Client: My target is a META domain-containing protein from Cryobacterium: MIDGSWRATESLFLASTYGASGDCATGATLPRVSWLESVTGYRAAAAGWELTDASGAVVATLTIDGNPDAIPTAAEFYTQPPVITAAMRETLRQPASVPPEFTPATSDVLVGRWVPVFPSGTSDPHVFFAADGSWAGSDGCNGGQGRWAADGHGALLATAGASTLIACEGAPVPSWVAQARLTSVDDGVLRLLDAAGAELGQLKRG

The starting minibinder is: MSLPGYYASANKNAVRLRATTAAGEVLTVDVFRDEEDGRLRAVIRPADSDDEADVVSLPAEDISGVDLEEVLR

Co-folded model of the target and the binder:
Amino acid sequence: MIDGSWRATESLFLASTYGASGDCATGATLPRVSWLESVTGYRAAAAGWELTDASGAVVATLTIDGNPDAIPTAAEFYTQPPVITAAMRETLRQPASVPPEFTPATSDVLVGRWVPVFPSGTSDPHVFFAADGSWAGSDGCNGGQGRWAADGHGALLATAGASTLIACEGAPVPSWVAQARLTSVDDGVLRLLDAAGAELGQLKRG
Amino acid sequence: MSLPGYYASANKNAVRLRATTAAGEVLTVDVFRDEEDGRLRAVIRPADSDDEADVVSLPAEDISGVDLEEVLR
């Protein structure tokens, strides 16, 4: 069995997979689900959804195909209908728009290397957004990497792995990338914003 | 039956999706709420495989802006 995770916004979708063994030995995605790692978005279709890559090409179609067969002896806890609580609705609330005084960033604008406007110390905190949909960066001591996608209207989504917390001076750039849901670029300054539109950090070309 | 496949089958509110890739591969995607952590989980299996090594289990980490009420109707 292959473990992973997924995250999504209104239009963006990213999944990451791991091997059952933490699977650096295979080097690449597993053959049967490698298509998941090309997906960056989704959209509604007549009979379900389409999963799309960064060019908008359809990678897979999803259609509703009923329910799994019931197991008659299943514990009652598993048979309870899902309840969407008020707290759950709050976590699902659509992100704010980029504030009107800022210019939403596009994928093309994001590509490249960025360093914090207000770093601490002399380490090299940074992020590099690659055109292939990967990112890598550092807080000055601890590395980060993952996948990223943007919708051209200021939405940003990124995956990130666990990191160490080695104390040093710098800026927590990979943490900003992982938390960001909105992004803007104005006068050479990239802002990473959370889902409420609050600023996580400012970056400039480096 | 894999352990994630058992939990999907035990959950009467699970939704089954059929995924068809651009290359023509067909997969089953079962979507349900995982009782252990409360997260939405997708379990993906190629339609032609009984091999547990081919099963992918993906909990949701963040789904802000996704319309779950439309999905759960």

How does it sit?

Consultant: The structures are modelled, so every effect on binding is a prediction rather than a measurement. The binder's first strand pairs with the target's backbone around Thr61 to Gly66, and its fourth with Ile2 to Trp6. Acidic side chains meet target Arg7, Arg32, Arg89 and Arg181.

Client: Binder Pro4 touches target Met1, Ala10 makes little contact, and Arg16 and Ser64 bond to the target's backbone. What about Pro4→Trp + Ala10→Val + Arg16→Lys + Ser64→Asp?

Consultant: The set is predicted to be neutral. Trp4 reaches target Trp6, Phe13 and Tyr42, and Asp64 adds salt bridges, but a lost hydrogen bond to target Asn67 may offset this.

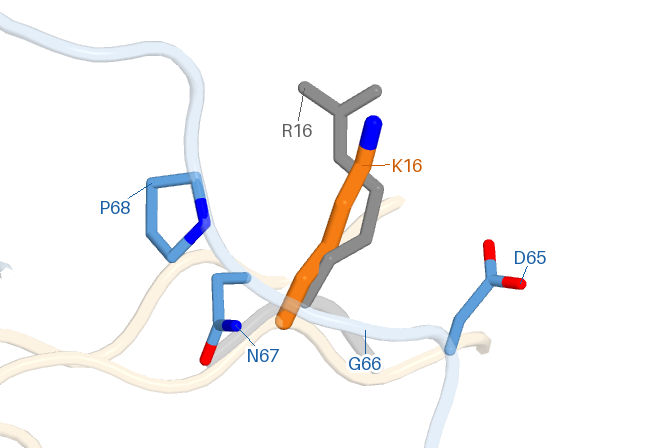
Arg16→Lys beside target Asp65 to Pro68, with the old side chain gray, the new orange and target residues blue. The close-ups each come from a single predicted structure, whose polar contacts are dashed; a bond that most other predictions lack is treated as absent in the text.

Client: And Ala60→Glu + Ile63→Trp + Leu68→Lys, where the originals lie against target Trp6 or Leu92?

Consultant: Expected affinity hardly moves. Glu60 stays on target Trp6, Trp63 shifts to target Ala8 and Arg181, and Lys68 loses steady contact, so gains may balance losses.

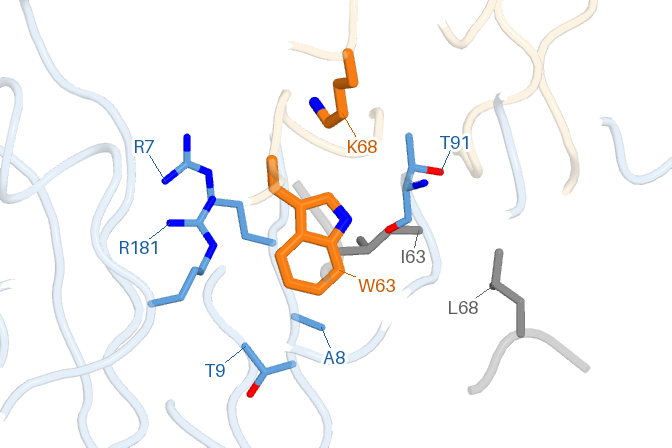
Ile63→Trp + Leu68→Lys near target Ala8 and Arg181, with the old binder overlaid on the new pose.

Client: Pro4→Ser + Ser9→Asp + Arg16→Ser replaces residues touching target Met1, Ile71 and the Asp65 stretch. What follows?

Consultant: No real change is predicted. Their side-chain contacts vanish while Ser16 still pairs with target Asp65, suggesting that the backbone matters more here.

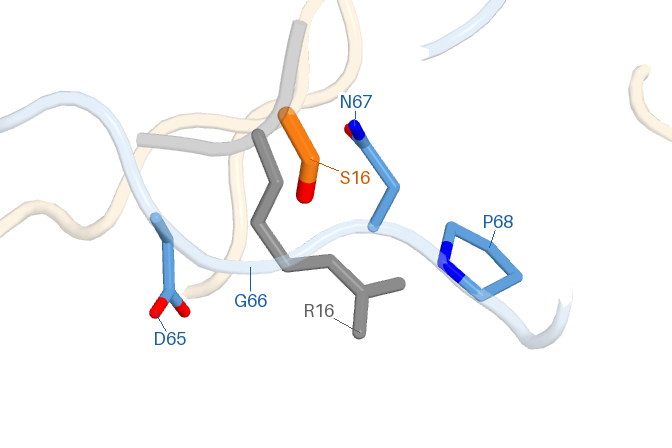
Arg16→Ser beside target Asp65 to Pro68.

Client: Binder Val15 only grazes the target, while Asp62 and Glu69 form salt bridges with target Arg181 and Arg89. How does Val15→Glu + Asp62→Trp + Glu69→Gln fare?

Consultant: The modelled interaction holds about level. Both bridges go, but Trp62 rests against target Arg181, perhaps compensating.

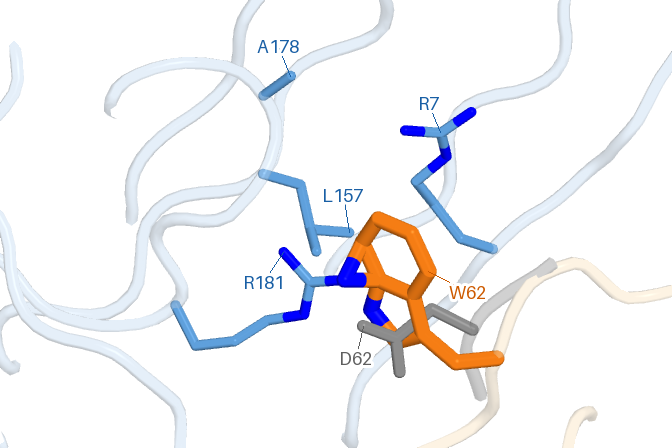
Asp62→Trp near target Arg7 and Arg181.

Client: What of Glu52→Asp, at a loop position that touches target Met1 and bonds to its backbone?

Consultant: It is predicted to be neutral. The shorter residue loses the packing but keeps the backbone bond, which may suffice.

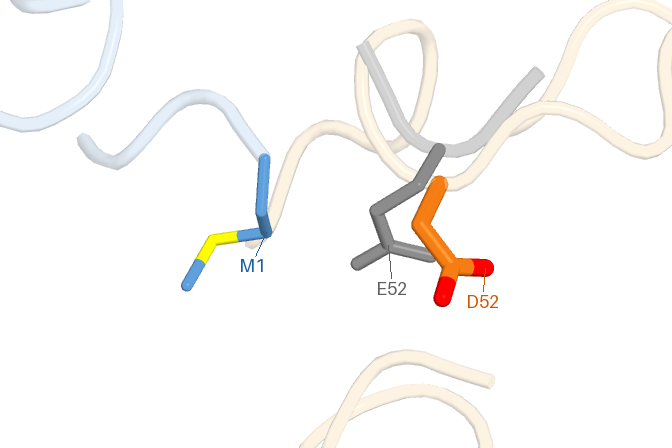
Glu52→Asp beside target Met1.

Client: Binder Leu17 touches target Thr63 and Ile64, Glu25 and Asp54 pair with target Arg32, and Ala53 is peripheral. What about Leu17→Tyr + Glu25→Trp + Ala53→Met + Asp54→Glu?

Consultant: Predicted affinity is similar, so the start remains the baseline. Tyr17 hydrogen-bonds to target Trp49, while Trp25 swaps a salt bridge for packing, possibly an even trade overall.

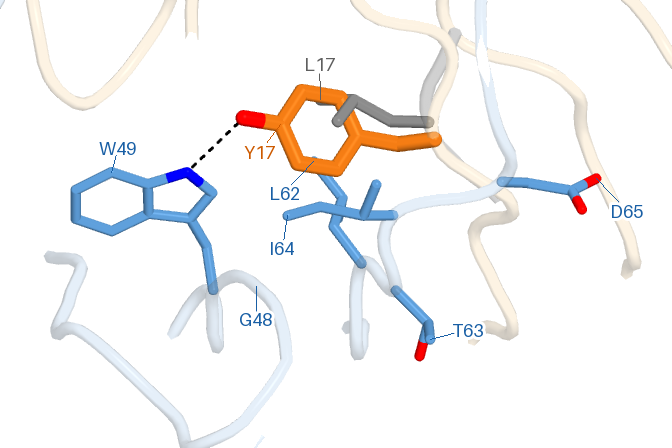
Leu17→Tyr near target Trp49, Leu62 and Ile64.

Client: In the fourth strand, binder Pro59 pairs with the backbone of target Trp6. What does Pro59→Arg do?

Consultant: It is expected to enhance affinity, and this becomes the baseline. Arg59 adds a backbone bond to target Gly4. Proline lacks an amide hydrogen, so the benefit probably comes from fuller strand pairing rather than charge.

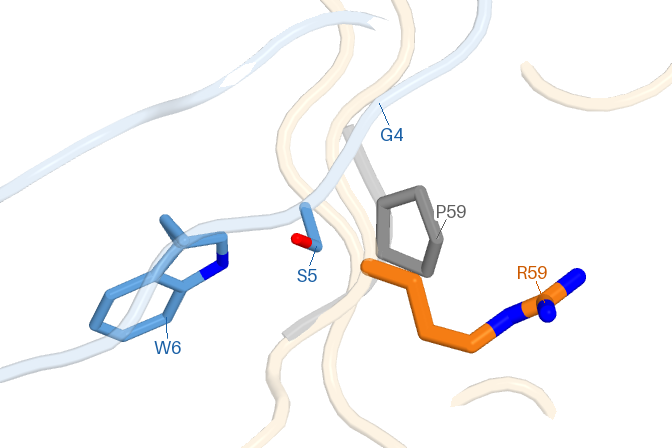
Pro59→Arg alongside target Gly4, Ser5 and Trp6.

Client: And Val15→Ile, where valine just brushes target Ile64 and Gly66?

Consultant: There is no appreciable predicted effect. Isoleucine stays equally marginal, apparently finding little to bury its extra carbon against.

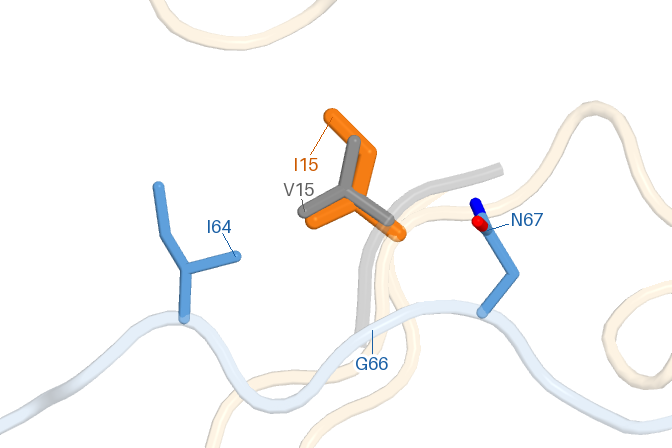
Val15→Ile near target Ile64, Gly66 and Asn67.

Client: Binder Met1 is peripheral, Arg16 pairs with target Asp65, Glu61 bonds to target Ser5, Trp6 and Arg7, and Leu72 touches target Ile84. How about Met1→Lys + Arg16→Trp + Glu61→Pro + Leu72→Gln?

Consultant: That gives a large predicted loss, with a pose too uncertain to read contacts from. Pro61 is a plausible cause, since it removes both a charge and a backbone donor, but no change is isolated.

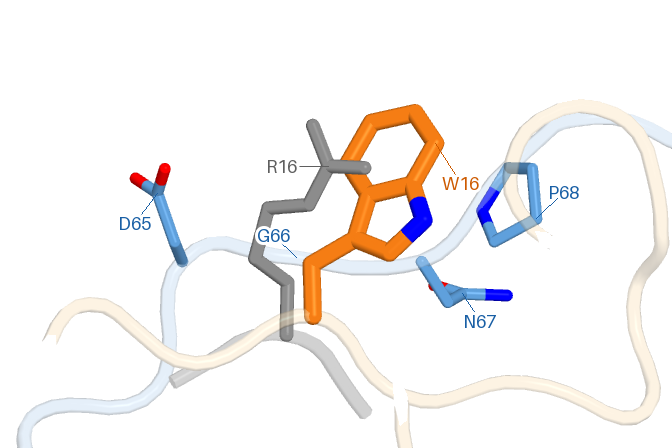
Arg16→Trp with target Asp65 to Pro68.

Client: Binder Asn11 skims target Tyr78, Ala14 meets target Asn67 and Pro68, and Val56 touches target Ile2 and Val33. What about Asn11→Leu + Ala14→Ser + Val56→Ile?

Consultant: The modelled interaction gets stronger, and all three join the baseline. Leu11 reaches target Met88, Ile56 adds target Leu36, and Ser14 keeps alanine's contacts. The binder's first helix also changes partners, with Leu3 meeting target Phe13 and Tyr42. Broader hydrophobic burial is the likely shared reason.

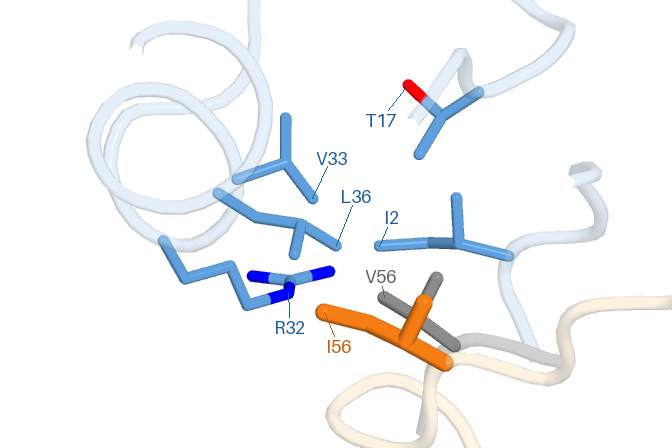
Val56→Ile among target Ile2, Val33 and Leu36.

Client: Binder Tyr7 now touches target Trp6 and Phe13, while Glu35, Asp54 and Val55 meet target Phe77, Arg32 and Ile2, respectively. What comes of Tyr7→Leu + Glu35→Pro + Asp54→Gly + Val55→Thr?

Consultant: Together they bring a predicted gain and are carried forward. Leu7 retains target Trp6, Pro35 lies against target Phe77 and Tyr78, Gly54 bonds through its backbone to target Arg32, and Thr55 preserves the strand pairing. Proline's ring suits aromatic faces and glycine may ease the loop, though neither can be credited alone.

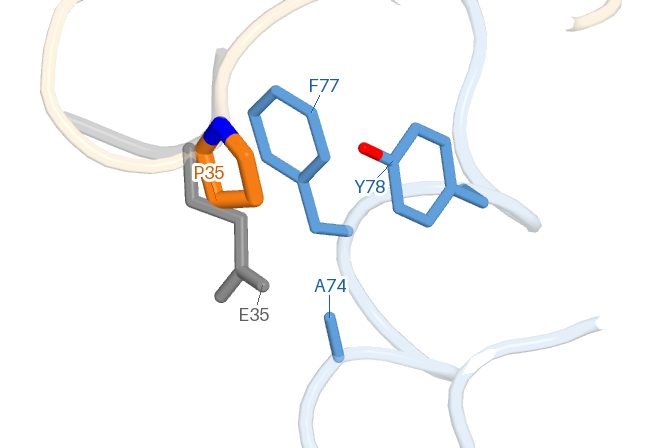
Glu35→Pro beside target Phe77 and Tyr78.

Client: In the third strand, binder Leu40 sits against target Trp6 and Met88. And Leu40→Tyr?

Consultant: It is expected to reduce affinity sharply. Tyrosine scarcely reaches target Trp6 and loses Met88, suggesting that its bulky, polar-tipped ring fits this hydrophobic spot poorly.

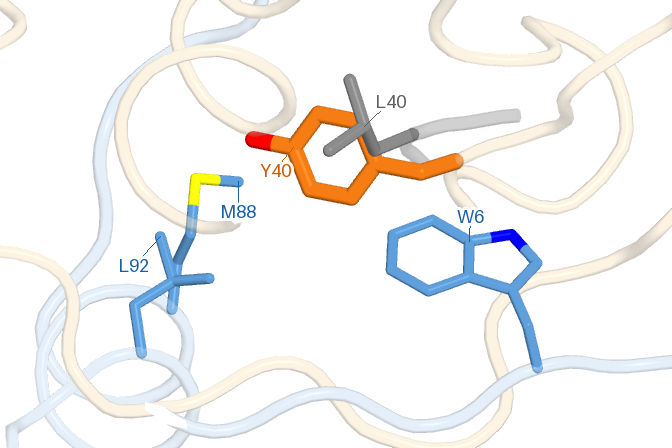
Leu40→Tyr near target Trp6, Met88 and Leu92.

Client: Binder Met1 bonds through its backbone to target Trp49. Does Met1→His matter?

Consultant: The change is predicted to be neutral. The bond persists, presumably because it needs no particular side chain.

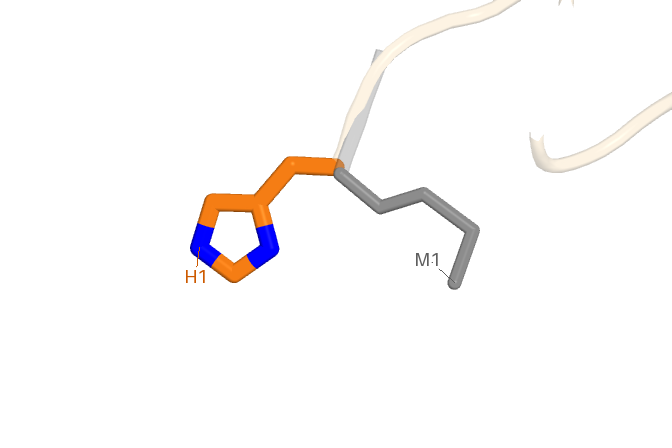
Met1→His, with no target residue near enough to draw.

Client: Binder Arg16 and Arg59 pair with target strands, Leu17 touches target Ile64, and Asp34 grazes target Phe77. What about Arg16→Phe + Leu17→Trp + Asp34→Tyr + Arg59→Phe?

Consultant: The modelled interaction gets much weaker. Phe59 keeps its pairing and Trp17 gains contacts, but Phe16 loses the backbone bonds to target Asp65 and Gly66. Adjacent bulky rings may distort the first strand, although the combination leaves the cause open.

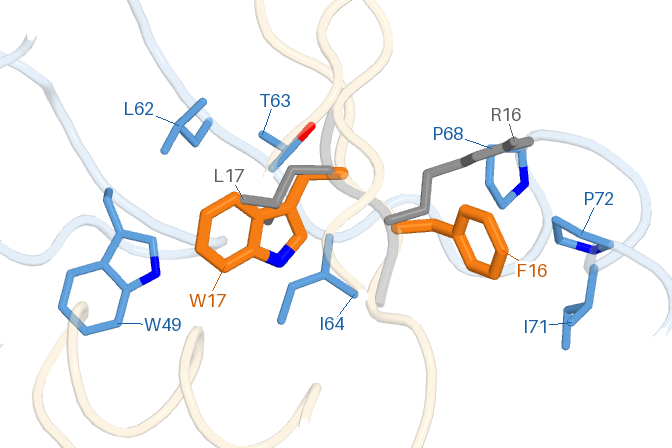
Arg16→Phe + Leu17→Trp near target Trp49, Ile64 and Pro68.

Client: In the first helix, binder Tyr6 rests on target Trp49 and Ile64. How does Tyr6→Ser fare?

Consultant: It is predicted to be strongly deleterious. Serine still touches target Trp49 but loses Ile64, and binder Leu3 and Leu40 also lose contacts. The ring probably helps seat the helix.

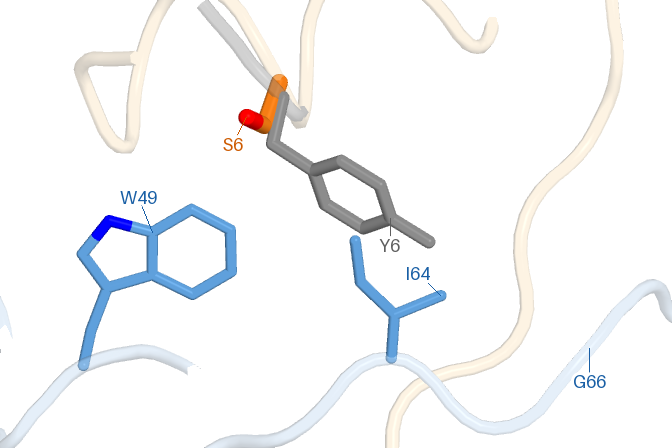
Tyr6→Ser near target Trp49, Ile64 and Gly66.

Client: Which design comes out best?

Consultant: The one carrying Tyr7→Leu + Asn11→Leu + Ala14→Ser + Glu35→Pro + Asp54→Gly + Val55→Thr + Val56→Ile + Pro59→Arg, with a confidently modelled interface and a large predicted gain over the start: MSLPGYLASALKNSVRLRATTAAGEVLTVDVFRDPEDGRLRAVIRPADSDDEAGTISLRAEDISGVDLEEVLR

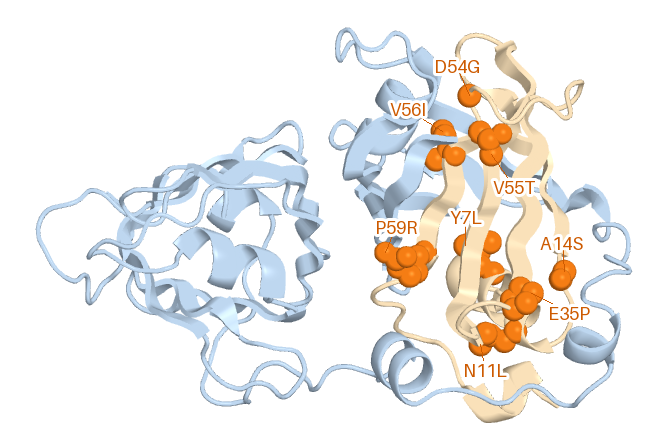
The final complex, with the target pale blue, the binder pale orange and changed side chains as orange spheres.

Client: So what does this target want?

Consultant: The predictions favor backbone pairing along both target strands, through binder positions 16 to 22 and 55 to 61, with an amide hydrogen available at 59. They favor leucine at binder position 40 against target Trp6 and Met88, and a large ring at binder position 6 against target Trp49 and Ile64. Aliphatic side chains at 11 and 56 and proline at 35 also appear suitable, though only as parts of combinations. They argue against tyrosine at 40 and serine at 6, and less certainly against proline at 61 or paired aromatics at 16 and 17.